# Interface mutations in a minibinder against HscB

The target was the co-chaperone protein HscB homolog from *Pasteurella multocida*: MNPFNIFDLPVDFHVDQATLSARYLALQKSLHPDNFTTHSAQEQRLAMQRSAEVNDALQILKDPILRAETIIAIYTGEQQNIEENSTRDMAFLMQQMQWREQLENIEAQQDSDQLVAFSADIEQTQQALLSELADALSSQQWQQAKVINDKLRFIKKLLLEVERVEEKLLDF

The starting design was an 86-residue minibinder: SRPAVRELVEETVERGQGFLERMSRLLADPGATREEAEAVFGLGLAVFAKNMAALLADPDARREDIREVGRSFLSFESVYLEFLAR

This is the structural model for those sequences.
């Protein structure tokens, strides 16, 4: 299912969040179980299935990584013959290793000020990669978009680890 | 799993040693061309990048595992850079 079609949105990396939220709420309101209490068991099951599909579609469109994957899949038909240009950016992977070591040192020292600064640096990198991703998708550079999207996956995992460390340092 | 992570690390380092040796032979050969060195580096780069990405994604991978692969890559890269500088 194309999640853009579920919300009657154009296939575009830019998604108007207010429109998405409004259309999500309207769909879930129309699919609420209270509207189906007098319907057949089959109609009730279809409404529940549709509500789950709407929720899944929202999760795809809220996450720029999943959104980009979906856009690429729509335009390329999910062809997987691009493994020939599969060399990942080794410099970025080495940088990822260094960031993880930095975060571990920050955690060991319990240095909340360095954690805030580290998080801000990673978020700035994330925003730069998101901008590059938008440009690659708008230019239909699908292979480049996949490479950037892979970098964003590593950044997302790193930021989740930052969140874990933040919670740990606040548990005094 | 820990055994799977260690197998991947050991395989990567072993293959990396092979690429290092190939590059070192090119460095020692005055007739070796830049194209030959680039081909060997490209092959090694693909193996290191694939396996490093898998390690960084694996929750069972430890810092020491990742650093071991990183050191192996840096050794290989340093010989390639030495070739380019001659």
């Amino acid at each position: 299912m194309n999640p853009f079609n579920i919300f009657d949105l154009p296939v575009d990396f830019h998604v108007d969040q207010a429109t998405l939220s409004a259309r999500y709420l309207a769909l879930q309101k129309s699919l609420h179980p209270d509207n189906f209490t007098t319907h057949s068991a089959q109609e009730q099951r279809l409404a529940m299935q549709r509500s789950a599909e709407v929720n899944d579609a929202l999760q795809i469109l809220k996450d720029p990584i999943l959104r980009a994957e979906t856009i690429i899949a729509i335009y390329t038909g999910e062809q997987q013959n691009i493994e020939e240009n599969s060399t990942r950016d080794m410099a970025f992977l080495m940088q990822q290793m260094q960031w993880r070591e930095q975060l571990e040192n920050i955690e060991a020292q319990q240095d909340s000020d360095q954690l805030v600064a580290f998080s801000a640096d990673i978020e700035q990198t994330q925003q730069a990669l998101l901008s590059e991703l938008a440009d690659a998708l708008s230019s239909q550079q699908w292979q480049q978009a996949k490479v950037i999207n892979d970098k964003l996956r590593f950044i997302k995992k790193l930021l989740l680890e930052v969140e874990r460390v933040e919670e740990k340092l606040l548990d005094f | 799993s820990r055994p799977a992570v260690r197998e991947l690390v050991e395989e990567t380092v072993e293959r990396g040693q092979g690429f290092l040796e190939r590059m070192s032979r090119l460095l020692a050969d005055p007739g070796a061309t830049r194209e030959e060195a680039e081909a060997v580096f490209g092959l090694g780069l693909a193996v290191f990048a694939k396996n490093m990405a898998a390690l960084l994604a694996d929750p069972d991978a430890r810092r020491e595992d990742i650093r071991e692969v990183g050191r192996s890559f840096l050794s290989f890269e340093s010989v390639y850079l030495e070739f380019l500088a001659r």

The site on the target combined a hydrophobic patch (M90, L93, M94, M97 and F154) with a charged border (R100, E101, E104 and K157) and the loop residues T87 and R88. The binder faced it with helices 2 and 3. Each mutant of the binder was made from the best design so far and compared with it. All structures and effects on binding were computed, and none was tested by experiment.

## R63H/R67T

Both arginines replaced here lay in binder helix 3, where R63 formed a salt bridge with target E104 and R67 with target E101. The predicted effect was strongly negative. H63 lay against target R100 and hydrogen-bonded to its backbone, while T67 only grazed target M97. Losing the positive charges opposite the glutamates was the likely cause, although the cost could not be divided between the mutations.

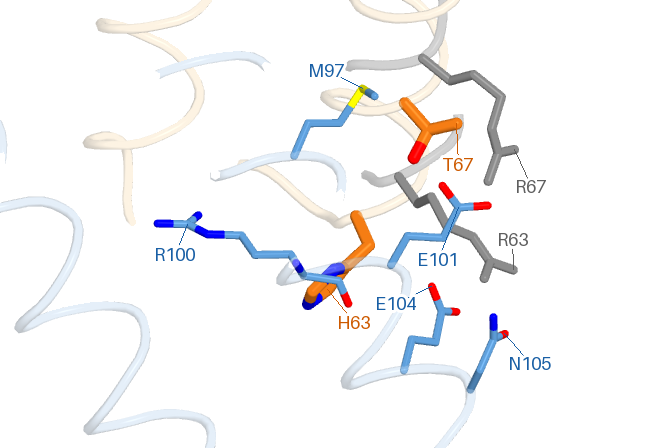
R63H/R67T beside target M97, R100, E101, E104 and N105, with old side chains in gray, new ones in orange and target residues in blue. In every panel, a dashed line is a polar contact in that particular model; a bond that most other predictions lack is treated as absent in the text.

## M52K

Lysine replaced M52, which rested on target M90 and L93 from binder helix 2. Predicted binding was greatly reduced, and the binder could no longer be placed reliably on the target. A charged amine is costly to bury, which probably made lysine a poor partner for this hydrophobic patch.

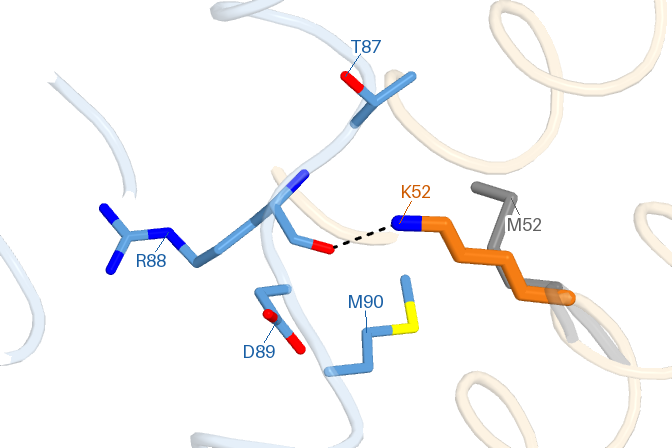
M52K with target T87, R88, D89 and M90, the old binder superimposed on the new pose.

## G70F/F73V

This mutant enlarged binder G70, which scarcely reached target M94, and shrank F73, which covered target M90 and M94 from the same face of helix 3. The result was a large negative predicted effect, with no dependable binding arrangement. A ring at position 70 may have crowded the interface, or valine may have covered the methionines poorly; neither mutation was examined alone.

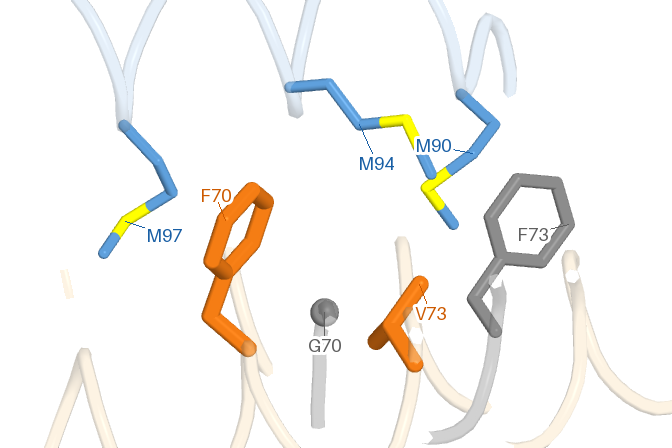
G70F/F73V near target M90, M94 and M97.

## L74V

L74, in contact with target M94 from binder helix 3, was shortened to valine. Predicted binding was essentially unchanged, and leucine was retained. V74 made only marginal contact with the methionine, suggesting that close packing here contributed little.

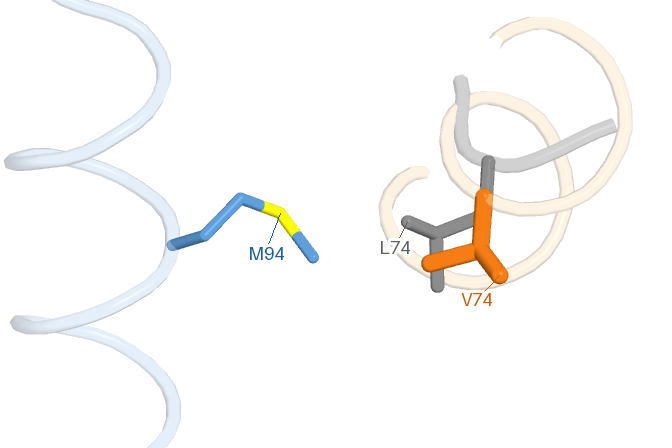
L74V next to target M94.

## R63Y

Tyrosine took the place of binder R63, which lay against target E104 and formed a salt bridge with it. The predicted effect was negative. Y63 touched target E101 and E104 and hydrogen-bonded to E101, but these neutral contacts apparently did not make up for the lost charge pair.

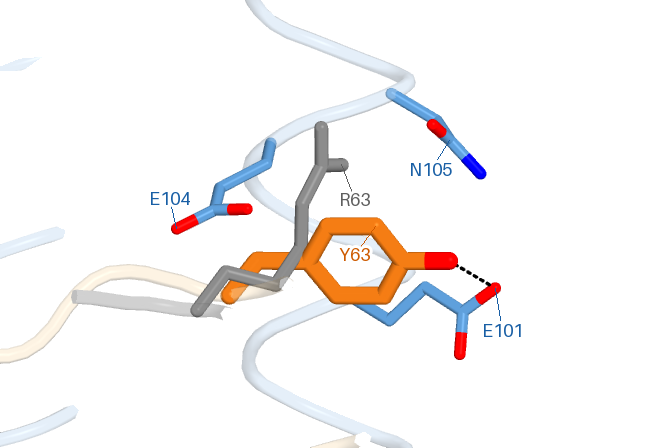
R63Y with target E101, E104 and N105.

## I66G/F73W

In binder helix 3, glycine replaced I66, which sat on target M97, and tryptophan replaced F73, which sat on target M90 and M94. Predicted binding stayed about the same, and the pair was not carried forward. G66 hardly reached its methionine, whereas W73 kept the partners of the old ring. Binder L56 gained a contact with target M97, so losses and gains may have cancelled.

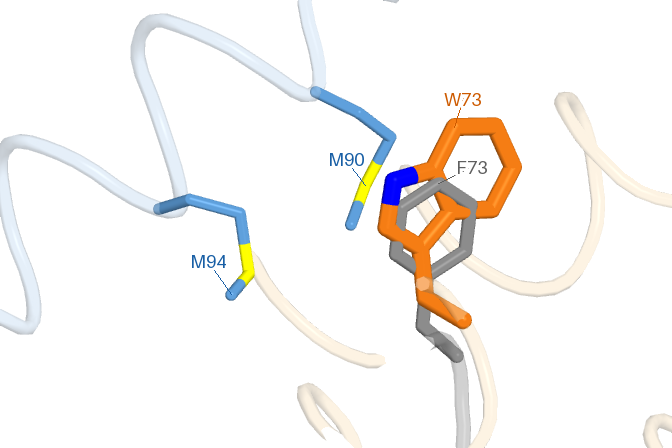
The F73W mutation of this pair, with target M90 and M94.

## A49L

The small A49 of binder helix 2, nestled against target R88 and M90, became leucine. Predicted binding was reduced. The binder adopted a different pose, in which L49 met target M48 and Q49, outside the original site. The space beside the target loop was probably too tight for leucine.

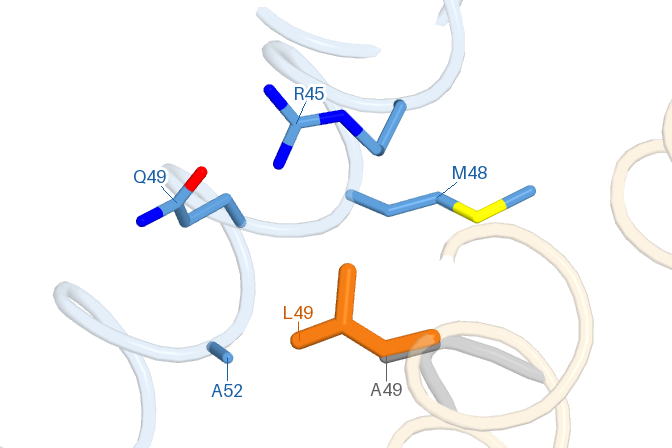
A49L with target R45, M48, Q49 and A52, the old binder overlaid on the new pose.

## A57M/P59D

Binder A57, at the end of helix 2, made a backbone hydrogen bond to target K157, while P59 in the following loop had no consistent partner. Changing them to methionine and aspartate improved predicted binding, and this mutant became the best design so far. M57 lay against target F154 and K157, and D59 formed a salt bridge with that lysine. Both added packing and charge pairing plausibly helped, though this comparison did not separate them.

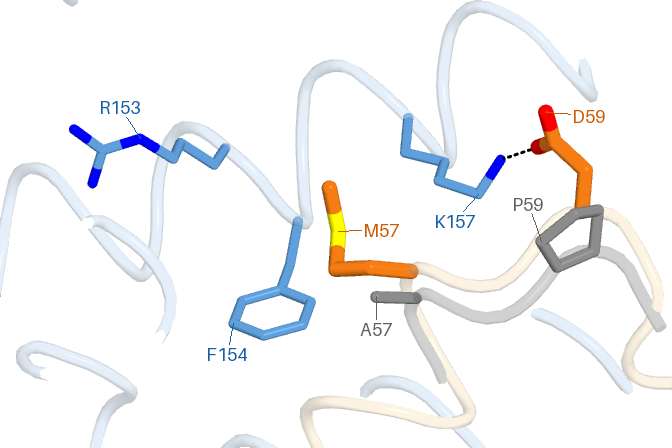
A57M/P59D beside target R153, F154 and K157.

## F73W

Binder F73, the helix 3 ring over target M90 and M94, was now changed to tryptophan on its own. The predicted effect was slightly positive, and the mutation was kept. W73 contacted the same methionines, and binder A49 gained contact with target M90. The broader ring may have fitted these flexible side chains a little better, but its unchanged partners gave no clear explanation.

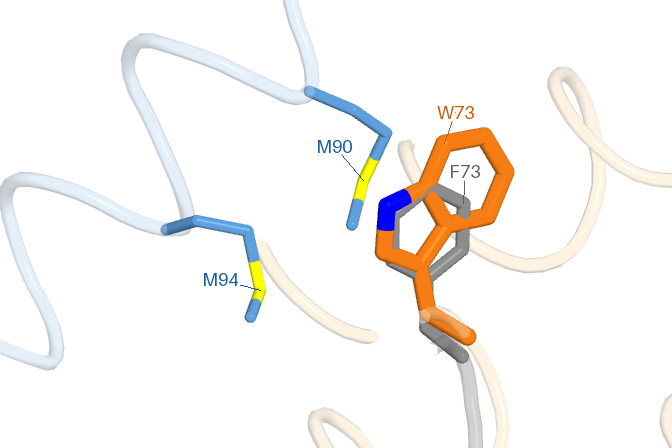
F73W against target M90 and M94.

## I66R

Arginine was substituted for binder I66, the helix 3 neighbor of target M97. Predicted binding improved slightly, so R66 joined M57, D59 and W73 in the best design so far. It preserved the methionine contact and added a salt bridge to target E104, while binder M57 gained contact with target R153. The new charge pair may have helped, with repulsion from the nearby target R100 limiting the benefit.

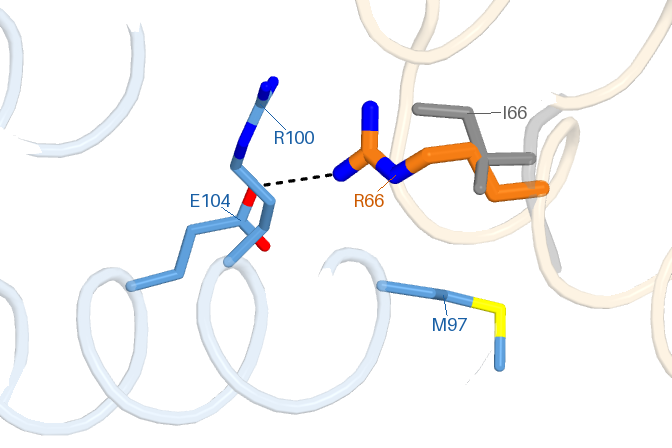
I66R among target M97, R100 and E104.

## R63K

By this stage binder R63 paired with target E104, touched E101, and hydrogen-bonded to N105 and the E101 backbone. Exchanging it for lysine left predicted binding about level, and arginine stayed. K63 simply rested against target E104. Retaining a positive charge near the glutamates may have been enough, particularly with binder R66 also present.

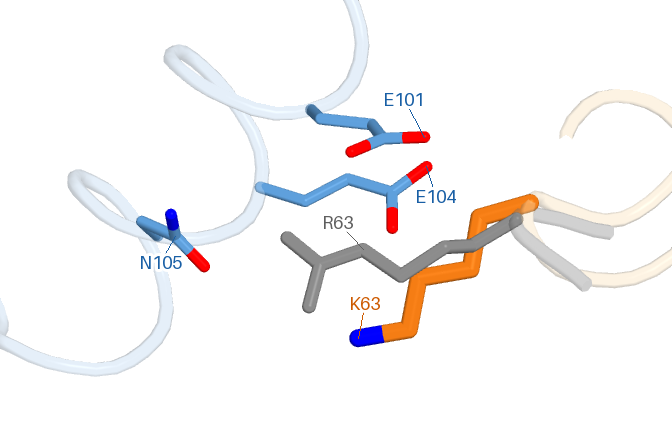
R63K facing target E101, E104 and N105.

## M57L

Binder M57, which spanned target R153, F154 and K157 from the end of helix 2, was changed to leucine. This had a negative predicted effect. L57 reached only target F154, suggesting that the long, unbranched methionine mattered because it could also lie along the hydrocarbon portions of the neighboring arginine and lysine.

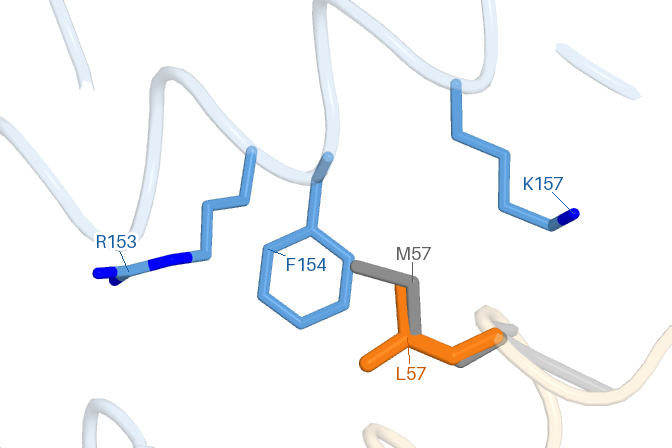
M57L with target R153, F154 and K157.

## S75P

Proline was introduced at S75, a position in binder helix 3 without a persistent target contact. Predicted binding fell sharply, and no well-defined complex emerged. Proline lacks the backbone amide hydrogen used in helical hydrogen bonding, so it probably disrupted the helix that presented binder W73 and L74.

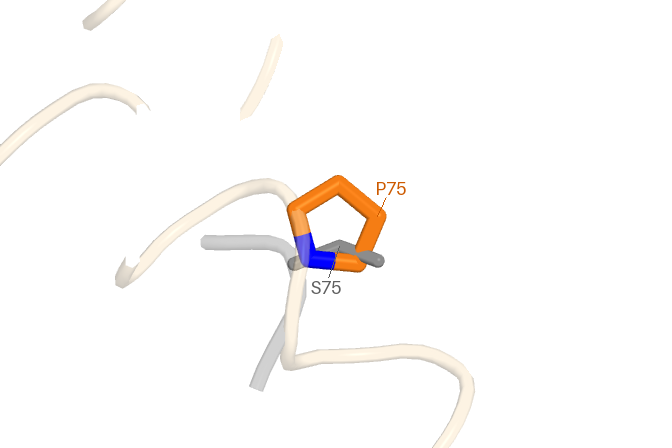
S75P, with the old binder superimposed on the new pose and no target residue near enough to show.

## G70A

A methyl group was added at binder G70, which only brushed target M94 from helix 3. The predicted effect was roughly neutral, and glycine remained. A70 settled against target M94 and M97, but binder W73 lost contact with target M94, and binder F48 with target M90. Packing seemed to have been redistributed without a net gain.

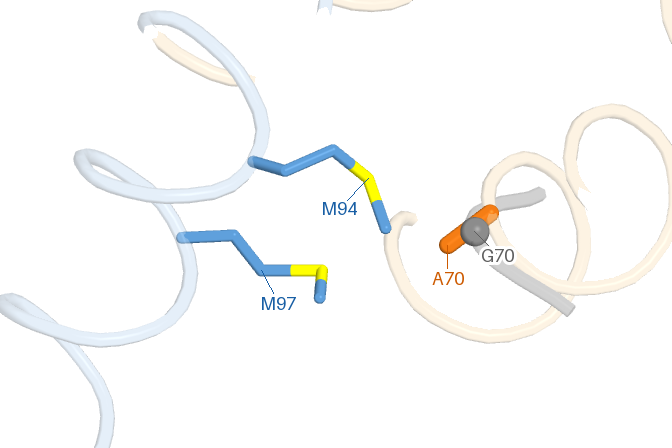
G70A beside target M94 and M97.

## W73Y

Tyrosine replaced binder W73, which covered target M90 and M94. Predicted binding showed little change, so tryptophan was kept. Y73 touched only target M90, while binder L45 and A53 gained contacts with target T87 and R88, respectively. Any advantage of the larger ring was evidently small.

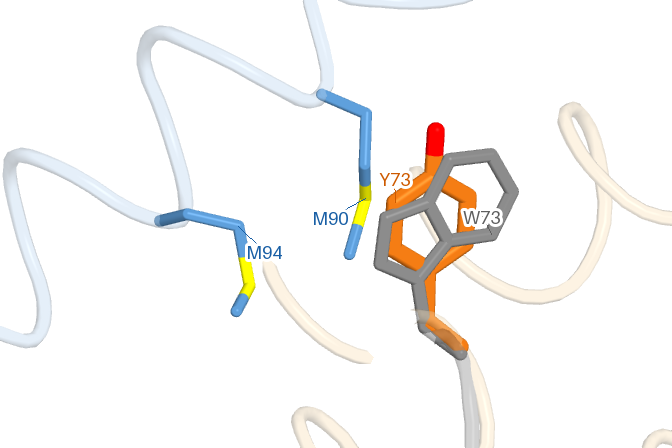
W73Y near target M90 and M94.

## A53F/R63Q

This mutant altered binder A53, which faced target L93 and F154 from helix 2, and binder R63, which engaged target E101, E104 and N105. Together the mutations reduced predicted binding. F53 kept the alanine's partners and extended to target N85, S86, T87 and D150. Q63 hydrogen-bonded to target E101 and the M97 backbone, but the salt bridges from binder positions 63 and 66 to target E104 disappeared, with binder R67 pairing there instead. Either the lost charge or the added bulk could have been responsible.

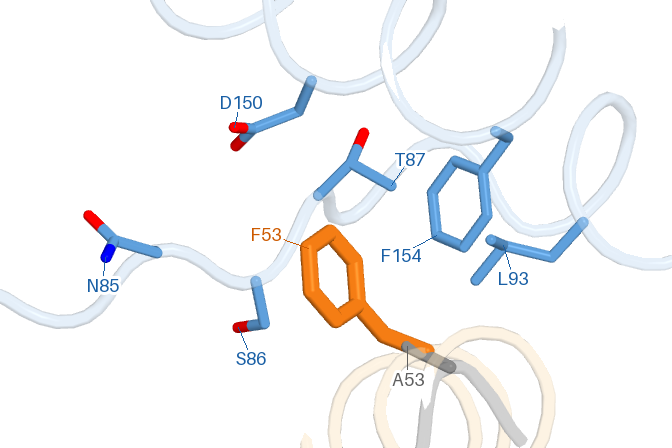
The A53F mutation of this pair, with target N85, S86, T87, L93, D150 and F154.

## R67N/W73L

Two side chains in binder helix 3 were shortened: R67, salt-bridged to target E101, and W73, lying on target M90 and M94. Predicted binding was about the same, and neither mutation was adopted. N67 made only glancing contact with the glutamate, and L73 retained target M90 alone. New contacts, including binder L56 with target M97 and binder R63 with target E104, may have compensated.

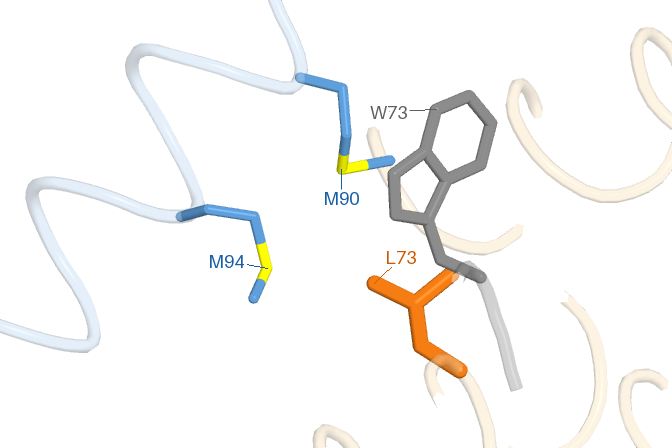
The W73L mutation of this pair, with target M90 and M94.

## P3A

P3, in binder helix 1, had no lasting contact with the target and was changed to alanine. There was no appreciable predicted effect, and proline was left in place. A3 likewise found no stable partner, as expected for a position outside the interface.

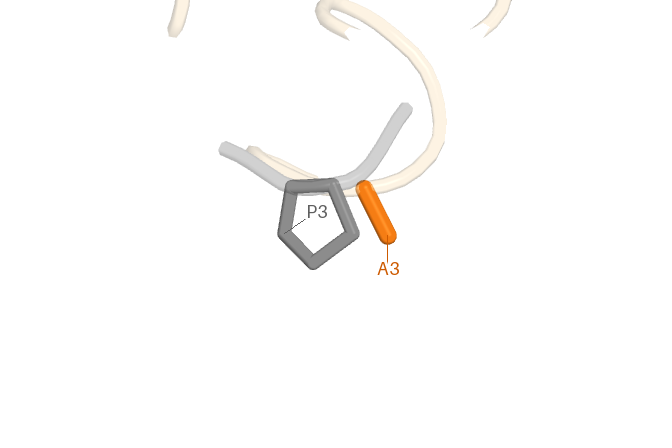
P3A, with no target residue close enough to be shown.

## R66V

Valine replaced binder R66, which touched target M97 and paired with target E104 close to target R100. Predicted binding was nearly unchanged, and arginine was retained. V66 kept the methionine contact without the salt bridge, and binder R63 gained packing against target E104. Removing an attraction and a repulsion together may have left little net difference.

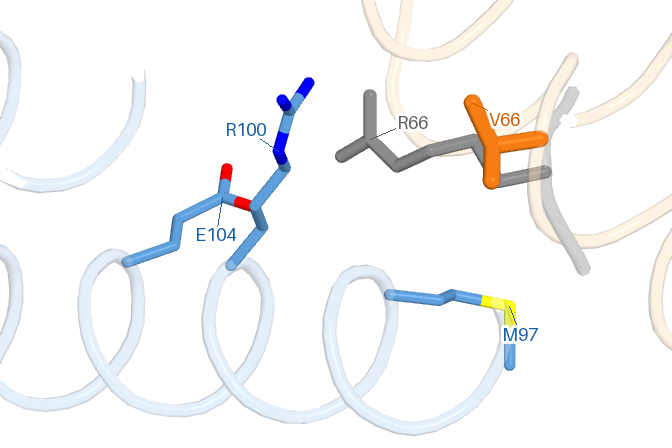
R66V with target M97, R100 and E104.

## The design carrying A57M/P59D/I66R/F73W

The best design overall combined A57M/P59D/I66R/F73W. Its interface was modeled with confidence, and its predicted binding was greatly improved over the start.

Its sequence was: SRPAVRELVEETVERGQGFLERMSRLLADPGATREEAEAVFGLGLAVFAKNMAALLMDDDARREDRREVGRSWLSFESVYLEFLAR

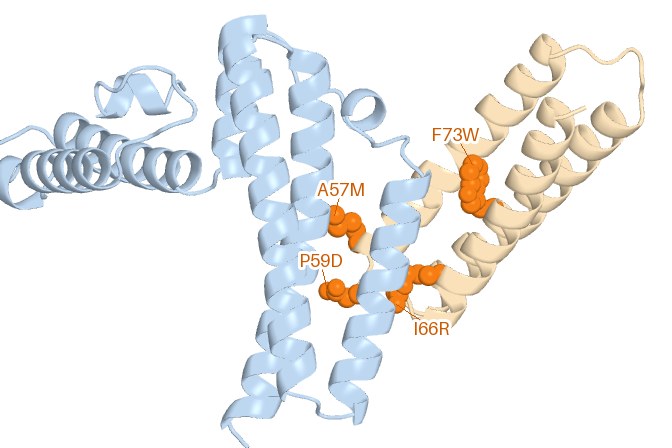
The whole final complex, with the target in pale blue, the binder in pale orange and the side chains of A57M/P59D/I66R/F73W as orange spheres.

## What the predictions favored at this site

The predictions favored a hydrophobic face on binder helix 2, with L45, F48, M52, A53 and L56 covering target M90, L93 and F154, and a small residue at position 49 beside the target loop. At the end of that helix, methionine suited binder position 57 better than leucine. Together with an acidic residue at 59, opposite target K157, it gave the clearest gain.

On binder helix 3, position 63 favored arginine or lysine near target E101 and E104. Position 73 accepted several large hydrophobic or aromatic side chains over target M90, with tryptophan slightly ahead of phenylalanine. Position 66 accommodated arginine or a branched hydrophobic residue against target M97. Alanine at binder position 70, valine at 74 and, alongside W73L, asparagine at 67 were tolerated.

The predictions argued against burying a charge at binder position 52, enlarging 49, removing the positive charge at 63, or placing proline within helix 3. Phenylalanine at 53 or 70 was also suspect, although each appeared only with a second mutation.